Designing an antibody against bacterial ribosomal protein bS20

Target, small ribosomal subunit protein bS20: MPIIKSAIKRVRVEARRQKRNTITKNRYKELVKEFTALIGNGKTDEAAKLFPIVQKSLDMAVKKNLLHKNNVARKKSSLAKMLGNKPAANTETKPAAKKAPAKKEA

Starting antibody Fv, each chain numbered sequentially: VH: QVQLVQSGAELKKPGSSVKVSCKASGYTLTDSYINWVKQAPGQGLEWIGRILFVASSAHYNQDFKDKATLTVDKSTNTAYMELSSLRSEDTAVYYCARGWYNDYNDWGQGTLVTVSS VL: DIQMTQSPSTLSASVGDRVTITCKASENVDYFLSWYQQKPGKAPKLLIYGIDDLETGVPSRFSGSGSGTDFTLTISSLQPDDFATYYCGQDYKTPVTFGQGTKVEVK

Predicted structure:
């Protein structure tokens, strides 16, 4: 069979690609999980410090064709809104205080 | 290359606490997990927990949840593990290790904590 | 918790021997399997990550193989520097767990 060597090469290339993809996927999933847990626990300052790292991990997933760029753009926007939605605070004298500039309230 | 330098050996009495430091030099730990590992005398390795440095978010082995507290000080590039209510079975060498998941490529030299009455 | 079981617990070997250590996980750990070497009084040293990737500076006589739940560390020709205790570890699910260790000692 004249294709045995090329079939072995394709199997090795696919195995290495799947390993890389698994590592990339687990990294961005864990970082998103860390981020959403910080938000849910009211630790928005810590979440804001983590956010650039979350964004980079999602962009790497796009680069490796694990996620579509439009899906990542929507996900980043959703995560950014979580930073803008502070837990309720006294609104009586809170005249213009804002969260970090890259975030919006929902 | 990251170097992790741990604080020196501690001799403690039962019921006291100890805080072990793990300082990185030549590199910031910003996007790193710092893991903590216990090795009792003549025994294997037991994972205590880890902390994501940038976020100060700690995750614990359930067996250590009431024993260990993990913190970081970003200004000094240092991670800490505090062990409370020390008992003789807490006598061990404690390691810090930097790495994501299955890639613990930098280890501190270890800190011997001896608990004796 | 994922239990990691190494065999053998102790192995006597001579310089030049081919050494094989096995590690079994109680459930699939995907690619999140590593091997560590530890000498007395020293911290563990990463040898292999991701089942079969050699860490920088590790001699090519070390190799890893396996998949799913069954993994192997091989030293193709044992050297004097290789007498040590070896651990596998998984970080697929927390808590991170290690095998009980395999001591490779002089025959």
């Amino acid at each position: 069979m004249p294709i045995i060597k090329s079939a072995i090469k394709r199997v090795r290339v696919e195995a290495r690609r799947q390993k890389r993809n698994t590592i990339t996927k687990n990294r961005y999933k864990e970082l998103v999980k860390e981020f959403t847990a910080l938000i849910g626990n009211g630790k928005t300052d810590e979440a804001a410090k983590l956010f650039p790292i979350v964004q980079k991990s999602l962009d790497m997933a796009v680069k490796k064709n694990l996620l579509h760029k439009n899906n990542v753009a929507r996900k980043k926007s959703s995560l950014a809104k979580m930073l803008g939605n502070k837990p309720a605070a006294n609104t009586e004298t809170k005249p213009a205080a804002k969260k970090a500039p890259a975030k919006k309230e929902a | 290359q990251v170097q992790l330098v741990q604080s020196g050996a501690e001799l403690k009495k039962p019921g006291s606490s100890v805080k072990v430091s793990c300082k990185a030099s030549g590199y910031t730990l910003t996007d790193s997990y710092i893991n903590w590992v216990k090795q009792a005398p003549g025994q294997g390795l037991e994972w205590i927990g880890r902390i994501l440095f940038v976020a100060s978010s700690a995750h614990y082995n359930q067996d250590f949840k009431d024993k260990a507290t993990l913190t970081v000080d970003k200004s000094t590039n240092t991670a800490y593990m505090e062990l409370s209510s020390l008992r003789s079975e807490d006598t061990a060498v404690y390691y810090c290790a930097r790495g994501w998941y299955n890639d613990y490529n930098d280890w501190g030299q270890g800190t011997l904590v001896t608990v004796s009455s | 918790d994922i239990q990691m079981t190494q065999s053998p617990s102790t192995l006597s070997a001579s310089v030049g021997d081919r050494v094989t250590i096995t590690c079994k996980a109680s459930e699939n750990v995907d690619y999140f399997l590593s091997w560590y070497q530890q000498k007395p009084g020293k911290a563990p040293k990463l040898l292999i990550y991701g089942i079969d990737d050699l860490e920088t500076g590790v001699p090519s006589r070390f190799s890893g193989s396996g998949s799913g739940t069954d993994f192997t560390l091989t030293i193709s020709s044992l050297q004097p520097d290789d007498f040590a205790t070896y651990y596998c570890g998984q970080d697929y699910k927390t808590p991170v767990t290690f095998g009980q260790g395999t001591k490779v000692e002089v025959k």

All structures and binding outcomes here are computed predictions, with no experiments behind them.

1. Problem: Heavy Tyr33 hydrogen-bonds to target Glu34, heavy Leu52 contacts target Glu34 and Leu50, and light Asp53 salt-bridges target Lys19. Is predicted binding worse or better with heavy tyrosine 33 to glutamine, heavy leucine 52 to isoleucine and light aspartate 53 to glycine? Solution: Far worse. No reliable complex emerges, and no single mutation can be blamed. The starting design remains the reference, meaning the best so far.

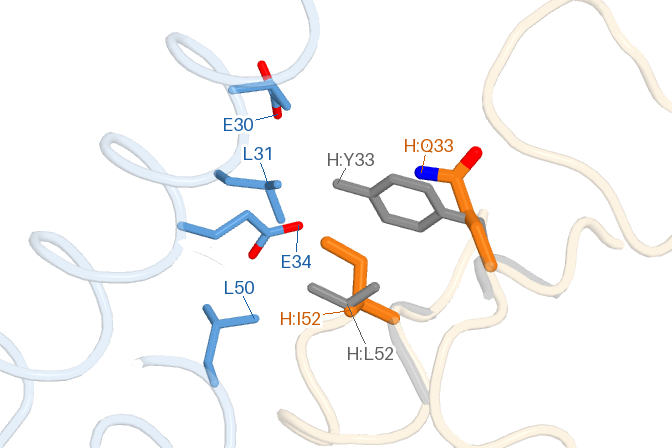
Heavy tyrosine 33 to glutamine and leucine 52 to isoleucine, overlaid on the earlier pose near target Glu34 and Leu50 (old side chains gray, new orange, target blue). These views use one predicted model apiece and draw its polar contacts as dashes; some don't hold up in repeat predictions, and the text doesn't count them.

2. Problem: Heavy His59 touches and hydrogen-bonds to target Glu34, while light Asp53 pairs with target Lys19. Is predicted binding preserved with heavy histidine 59 to asparagine and light aspartate 53 to proline? Solution: No, it is greatly reduced. The antibody's placement becomes uncertain, perhaps because both polar contacts are disturbed.

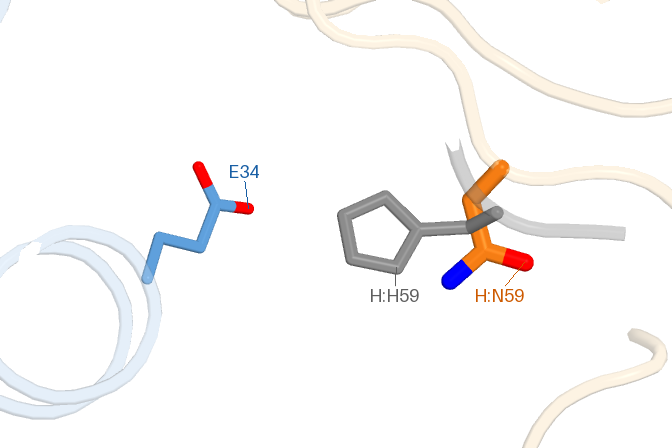
Heavy histidine 59 to asparagine, with target Glu34.

3. Problem: Light Phe32 rests against target Thr22, Ile23 and Asn26, and light Asp53 bridges to target Lys19. Do light phenylalanine 32 to leucine and aspartate 53 to glutamine hold the target more firmly? Solution: No, far less firmly, by prediction. No dependable pose remains, possibly reflecting lost aromatic surface and charge.

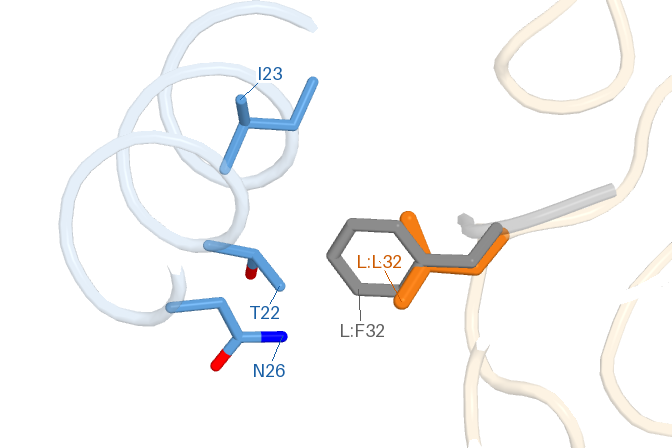
Light phenylalanine 32 to leucine, overlaid near target Thr22, Ile23 and Asn26.

4. Problem: Heavy His59 hydrogen-bonds to target Glu34. Estimate whether heavy histidine 59 to tyrosine improves, impairs or maintains binding. Solution: Severe impairment is predicted, with no trustworthy pose. This lone mutation suggests that histidine's particular size and bonding geometry suit target Glu34.

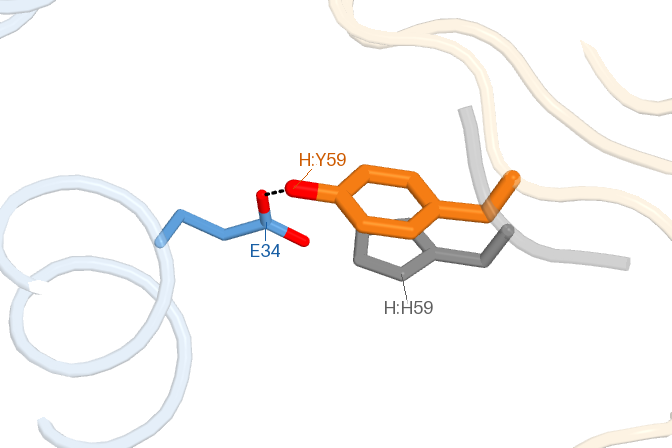
Heavy histidine 59 to tyrosine, with target Glu34.

5. Problem: Light Tyr31 lies against target Gln18, Lys19 and Thr22, and light Asp53 pairs with that lysine. With light tyrosine 31 to glutamine and aspartate 53 to tryptophan, how does predicted affinity compare? Solution: It falls far short of the reference. The pose is unresolved, plausibly because target Lys19 loses both an aromatic neighbor and an acidic partner.

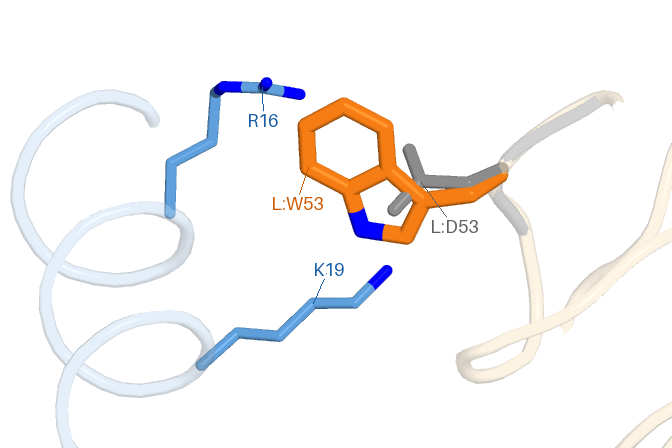
Light aspartate 53 to tryptophan, overlaid near target Arg16 and Lys19.

6. Problem: Heavy Ser57 hydrogen-bonds to target Glu34. Is modelled binding worse or better with heavy serine 57 to valine? Solution: Worse. Valine reaches target Leu38, but that nonpolar contact apparently cannot replace the hydroxyl's hydrogen bond.

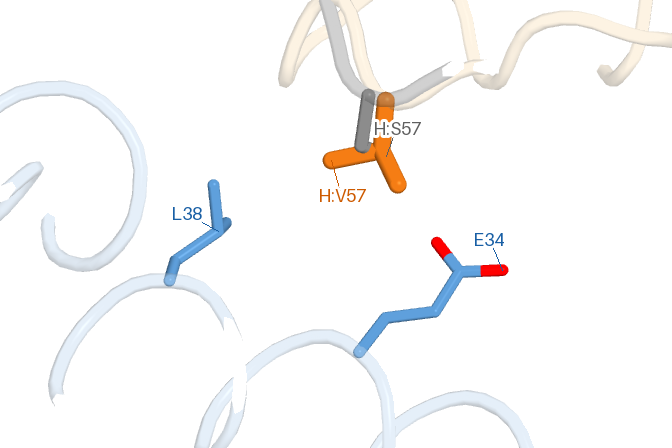
Heavy serine 57 to valine, with target Glu34 and Leu38.

7. Problem: Heavy Asp31 contacts target Ile53, and light Asp30 grazes target Thr22. Is predicted binding preserved with heavy aspartate 31 to glutamate and light aspartate 30 to lysine? Solution: Preserved and improved, making this the reference. Heavy Glu31 keeps target Ile53 and adds salt bridges to target Arg27 and Lys56, probably through its longer reach. Light Lys30 makes no stable contact, though neither mutation is tested alone.

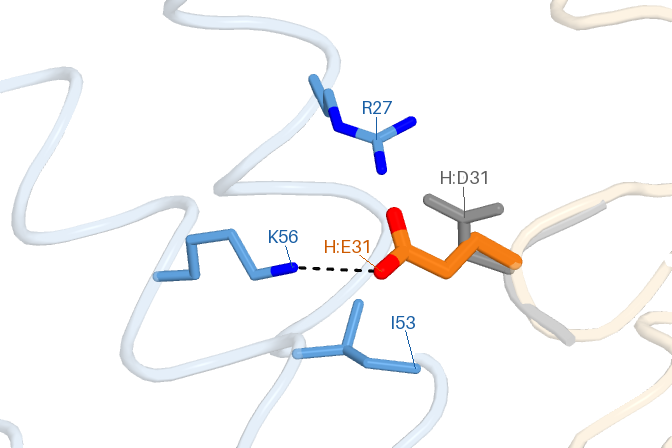
Heavy aspartate 31 to glutamate, with target Arg27, Ile53 and Lys56.

8. Problem: Heavy Glu31 bridges target Arg27 and Lys56, while heavy Leu52 contacts target Glu34 and Leu50. Do heavy glutamate 31 to methionine and leucine 52 to phenylalanine give a firmer hold? Solution: No, a much weaker one is predicted. Both positions keep their packing partners, but the pose shifts and the salt bridges vanish, a likely cost.

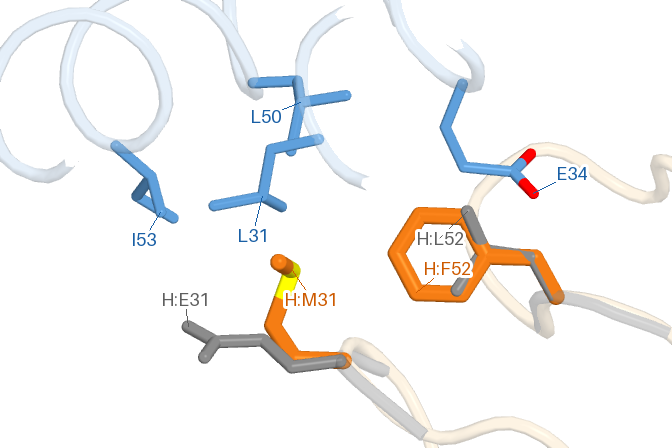
Heavy glutamate 31 to methionine and leucine 52 to phenylalanine near target Glu34, Leu50 and Ile53, with the old binder overlaid.

9. Problem: Heavy Tyr101 hydrogen-bonds to target Asn26 and contacts target Asn26, Arg27 and Glu30; light Glu55 and Asp91 lack stable target contacts. Estimate the effect of heavy tyrosine 101 to phenylalanine, light glutamate 55 to glutamine and light aspartate 91 to glutamate. Solution: Predicted binding improves, and all three join the reference. Heavy Phe101 retains only packing against target Asn26, the light pair stays unengaged, and heavy Arg50 gains a salt bridge to target Glu30. That bridge may outweigh the lost hydrogen bonds.

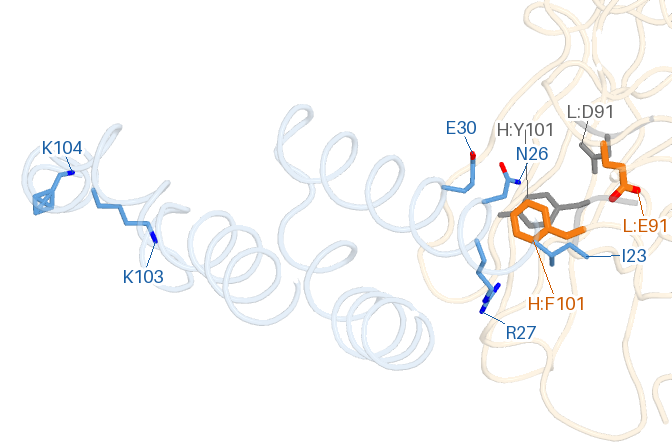
Heavy tyrosine 101 to phenylalanine and light aspartate 91 to glutamate, with target Asn26, Arg27 and Glu30.

10. Problem: Light Tyr31 contacts target Lys19 and Thr22, and light Asp53 pairs with that lysine. How does predicted affinity fare with light tyrosine 31 to tryptophan and aspartate 53 to glutamate? Solution: It falls far below the reference. Both keep their partners, and tryptophan adds target Gln18. However, heavy Arg50 loses target Glu30 and heavy Ala55 loses target Leu50, so the added bulk may disturb the fit elsewhere.

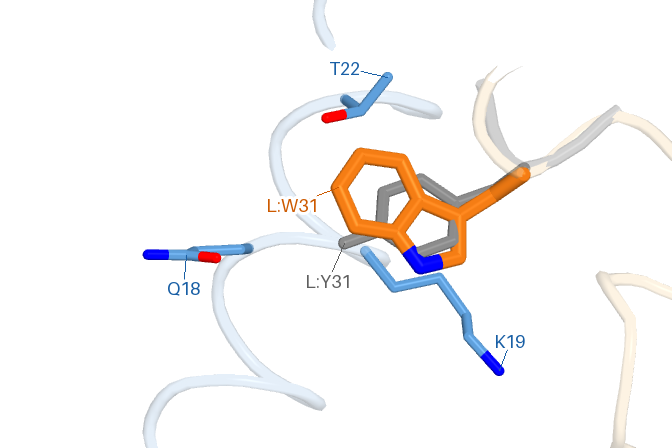
Light tyrosine 31 to tryptophan, with target Gln18, Lys19 and Thr22.

11. Problem: Heavy Glu31 bridges target Arg27 and Lys56, heavy Tyr33 hydrogen-bonds to target Glu34, and heavy Phe101 contacts target Asn26. Is computed binding worse or better with heavy glutamate 31 to arginine, tyrosine 33 to phenylalanine and phenylalanine 101 to glutamate? Solution: Worse. In a shifted pose, heavy Glu101 pairs with target Arg27, but heavy Phe33 disengages and heavy Arg31 sits near target Lys56. Repulsion and the missing hydroxyl probably outweigh the gain.

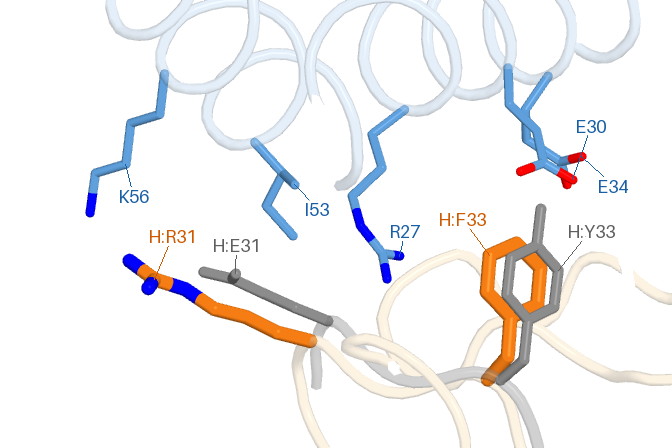
Heavy glutamate 31 to arginine and tyrosine 33 to phenylalanine, with target Arg27, Glu34 and Lys56.

12. Problem: Light Tyr92 only brushes target Asn26. Is predicted binding preserved with light tyrosine 92 to aspartate? Solution: Yes, essentially, and the reference stays. Aspartate finds no lasting partner and heavy Ala55 leaves target Leu50, suggesting that neither lost contact matters much.

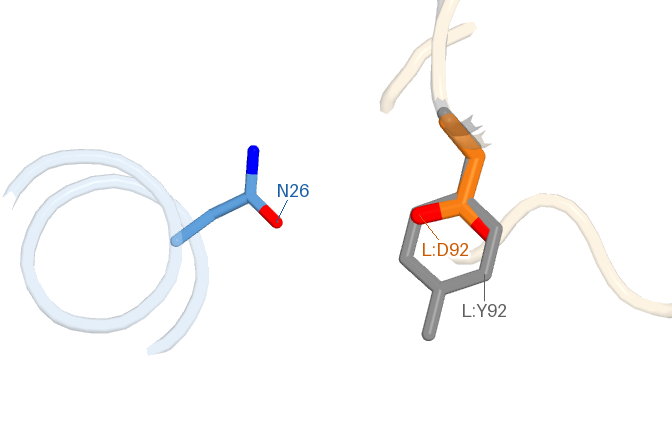
Light tyrosine 92 to aspartate, with target Asn26.

13. Problem: Heavy Tyr33 hydrogen-bonds to target Glu34, heavy Leu52 contacts target Glu34 and Leu50, and light Lys30 now grazes target Thr22. Do heavy tyrosine 33 to tryptophan, heavy leucine 52 to serine and light lysine 30 to histidine tighten binding? Solution: No, it is predicted to be far looser, with no credible pose. As in round 1, disrupting the fit around target Glu34 may be responsible.

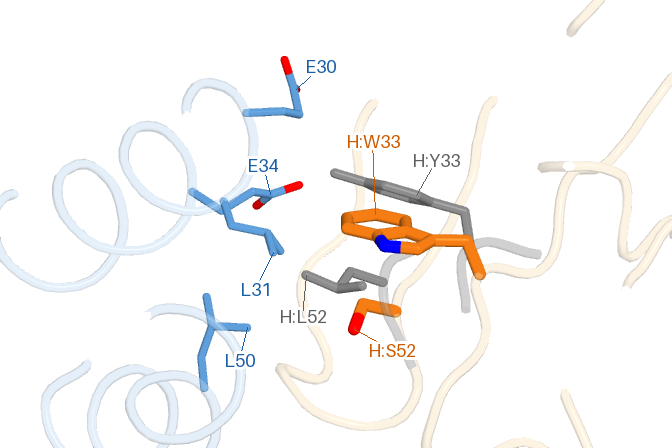
Heavy tyrosine 33 to tryptophan and leucine 52 to serine, overlaid near target Glu34 and Leu50.

14. Problem: Heavy Phe101 rests against target Asn26, light Tyr92 skims it, and light Gln55 is unengaged. Estimate the effect of heavy phenylalanine 101 to lysine, light glutamine 55 to glutamate and light tyrosine 92 to lysine. Solution: Impaired binding is expected. Heavy Lys101 scarcely reaches target Asn26, and neither light residue holds a target contact. Losing the phenylalanine ring may cost more than heavy Trp100 gains by newly touching target Glu30.

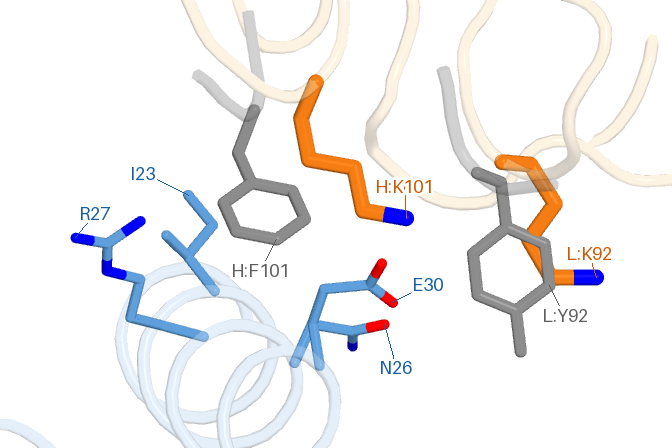
Heavy phenylalanine 101 to lysine and light tyrosine 92 to lysine, with target Asn26 and Glu30.

15. Problem: Heavy Ala55 touches target Leu50, and light Phe32 covers target Thr22, Ile23 and Asn26. With heavy alanine 55 to isoleucine and light phenylalanine 32 to histidine, how does modelled affinity compare? Solution: It falls far short of the reference. No reliable arrangement appears; crowding by isoleucine or histidine's greater polarity could explain this.

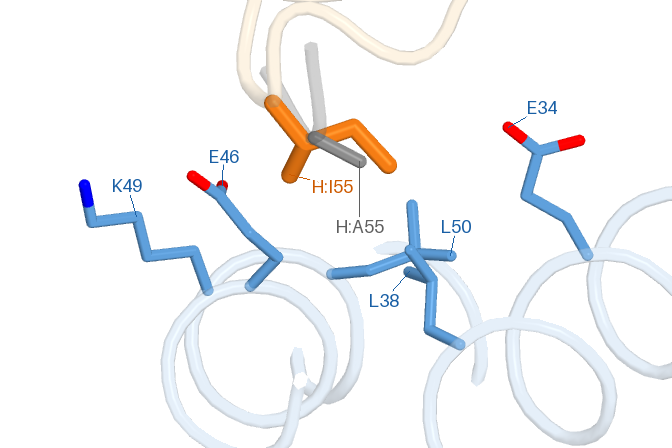
Heavy alanine 55 to isoleucine, with target Leu38, Glu46 and Leu50.

16. Problem: Heavy Gly99 has no stable target contact. Is predicted binding worse or better with heavy glycine 99 to aspartate? Solution: Better, and this becomes the reference. Aspartate also stays unengaged, but heavy Trp100 gains target Ile53, heavy Phe101 gains target Leu31, and heavy Asp103 salt-bridges target Arg27. The heavy Arg50 bridge and heavy Ala55 contact disappear. Replacing flexible glycine probably reshapes this loop, CDR-H3, so that its aromatic rings meet nonpolar surface.

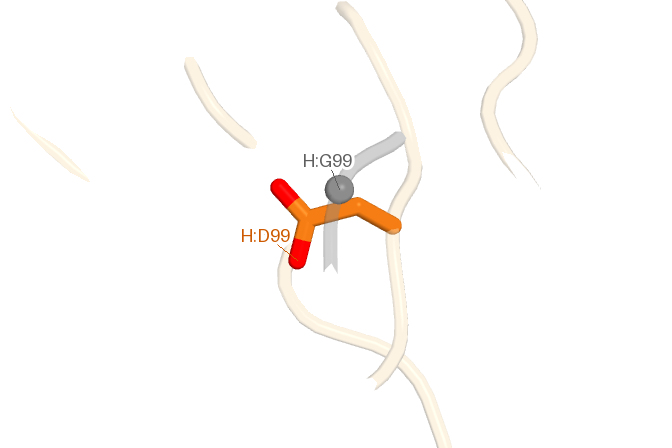
Heavy glycine 99 to aspartate, with no target residue near enough to draw.

17. Problem: Heavy Val54 nestles against target Lys49, Leu50 and Ile53, and heavy Asn102 grazes target Ile23. Is computed binding preserved with heavy valine 54 to glutamate and asparagine 102 to isoleucine? Solution: No, it drops sharply. Heavy Ile102 contacts target Ile23, but heavy Glu54 disengages, the pose moves, and heavy Trp100 loses target Leu31 and Ile53. A charge may be unwelcome on valine's largely nonpolar patch.

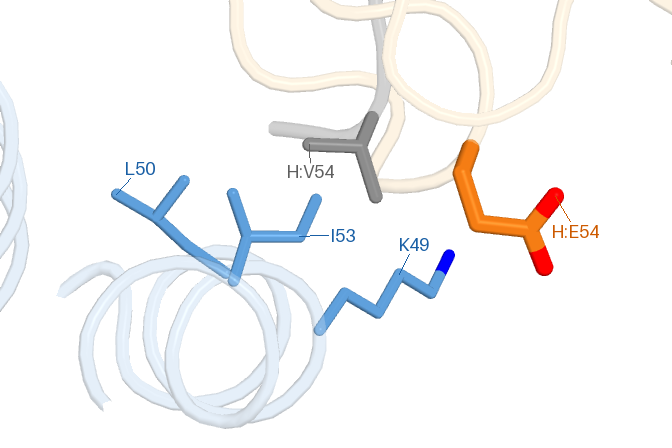
Heavy valine 54 to glutamate, with target Lys49, Leu50 and Ile53.

18. Problem: Heavy Asp103 salt-bridges target Arg27. Does heavy aspartate 103 to glutamate leave the target bound more firmly? Solution: No, about as firmly by prediction, so the reference stays. The bridge survives a shift in pose, suggesting that either acid serves.

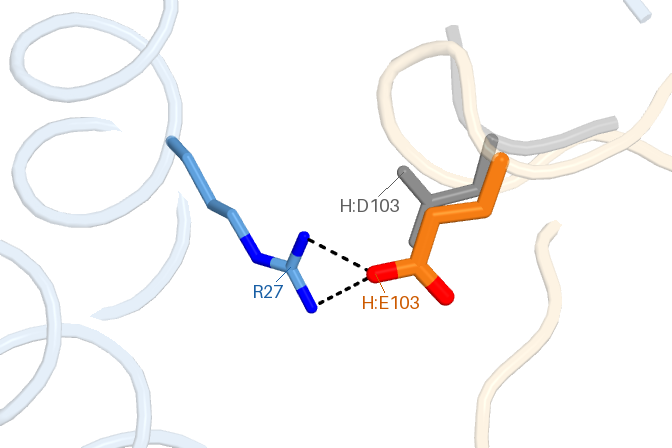
Heavy aspartate 103 to glutamate, with target Arg27.

The best design comes from round 16, also carries the mutations of rounds 7 and 9, and is predicted to bind far better than the start: VH: QVQLVQSGAELKKPGSSVKVSCKASGYTLTESYINWVKQAPGQGLEWIGRILFVASSAHYNQDFKDKATLTVDKSTNTAYMELSSLRSEDTAVYYCARDWFNDYNDWGQGTLVTVSS VL: DIQMTQSPSTLSASVGDRVTITCKASENVKYFLSWYQQKPGKAPKLLIYGIDDLQTGVPSRFSGSGSGTDFTLTISSLQPDDFATYYCGQEYKTPVTFGQGTKVEVK

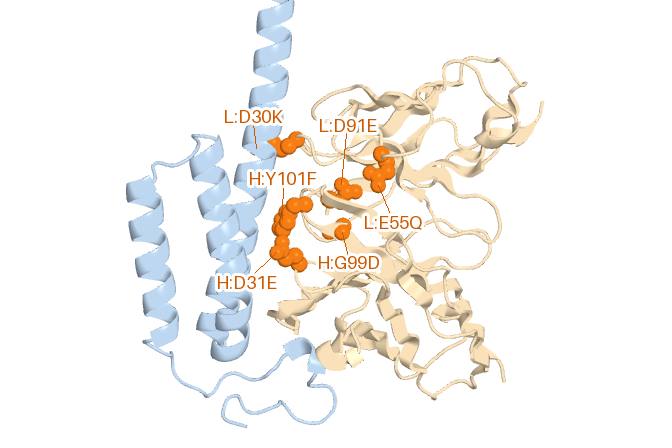
The final complex, with target pale blue, binder pale orange and side chains differing from the start as orange spheres.

The predictions favor acids facing this helical target's basic residues: heavy Glu31 for target Lys56, either acid at heavy 103 for target Arg27, and light Asp52 and Asp53 for target Lys19. They favor hydrogen-bond donors around target Glu34, namely heavy Tyr33, Ser57 and His59. Packing comes from aliphatic heavy Leu52 and Val54 around target Leu50, aromatic heavy Trp100 and Phe101 around target Leu31, and aromatic light Tyr31 and Phe32 around target Thr22. Heavy Asp99 appears to help indirectly.

They disfavor valine at heavy 57 and tyrosine at heavy 59. Less certainly, because the mutations come in groups, they disfavor removing or reversing the charge at heavy 31, adding charge at heavy 54 or 101, and replacing heavy Tyr33, heavy Leu52, light Asp53 or those two light-chain aromatics.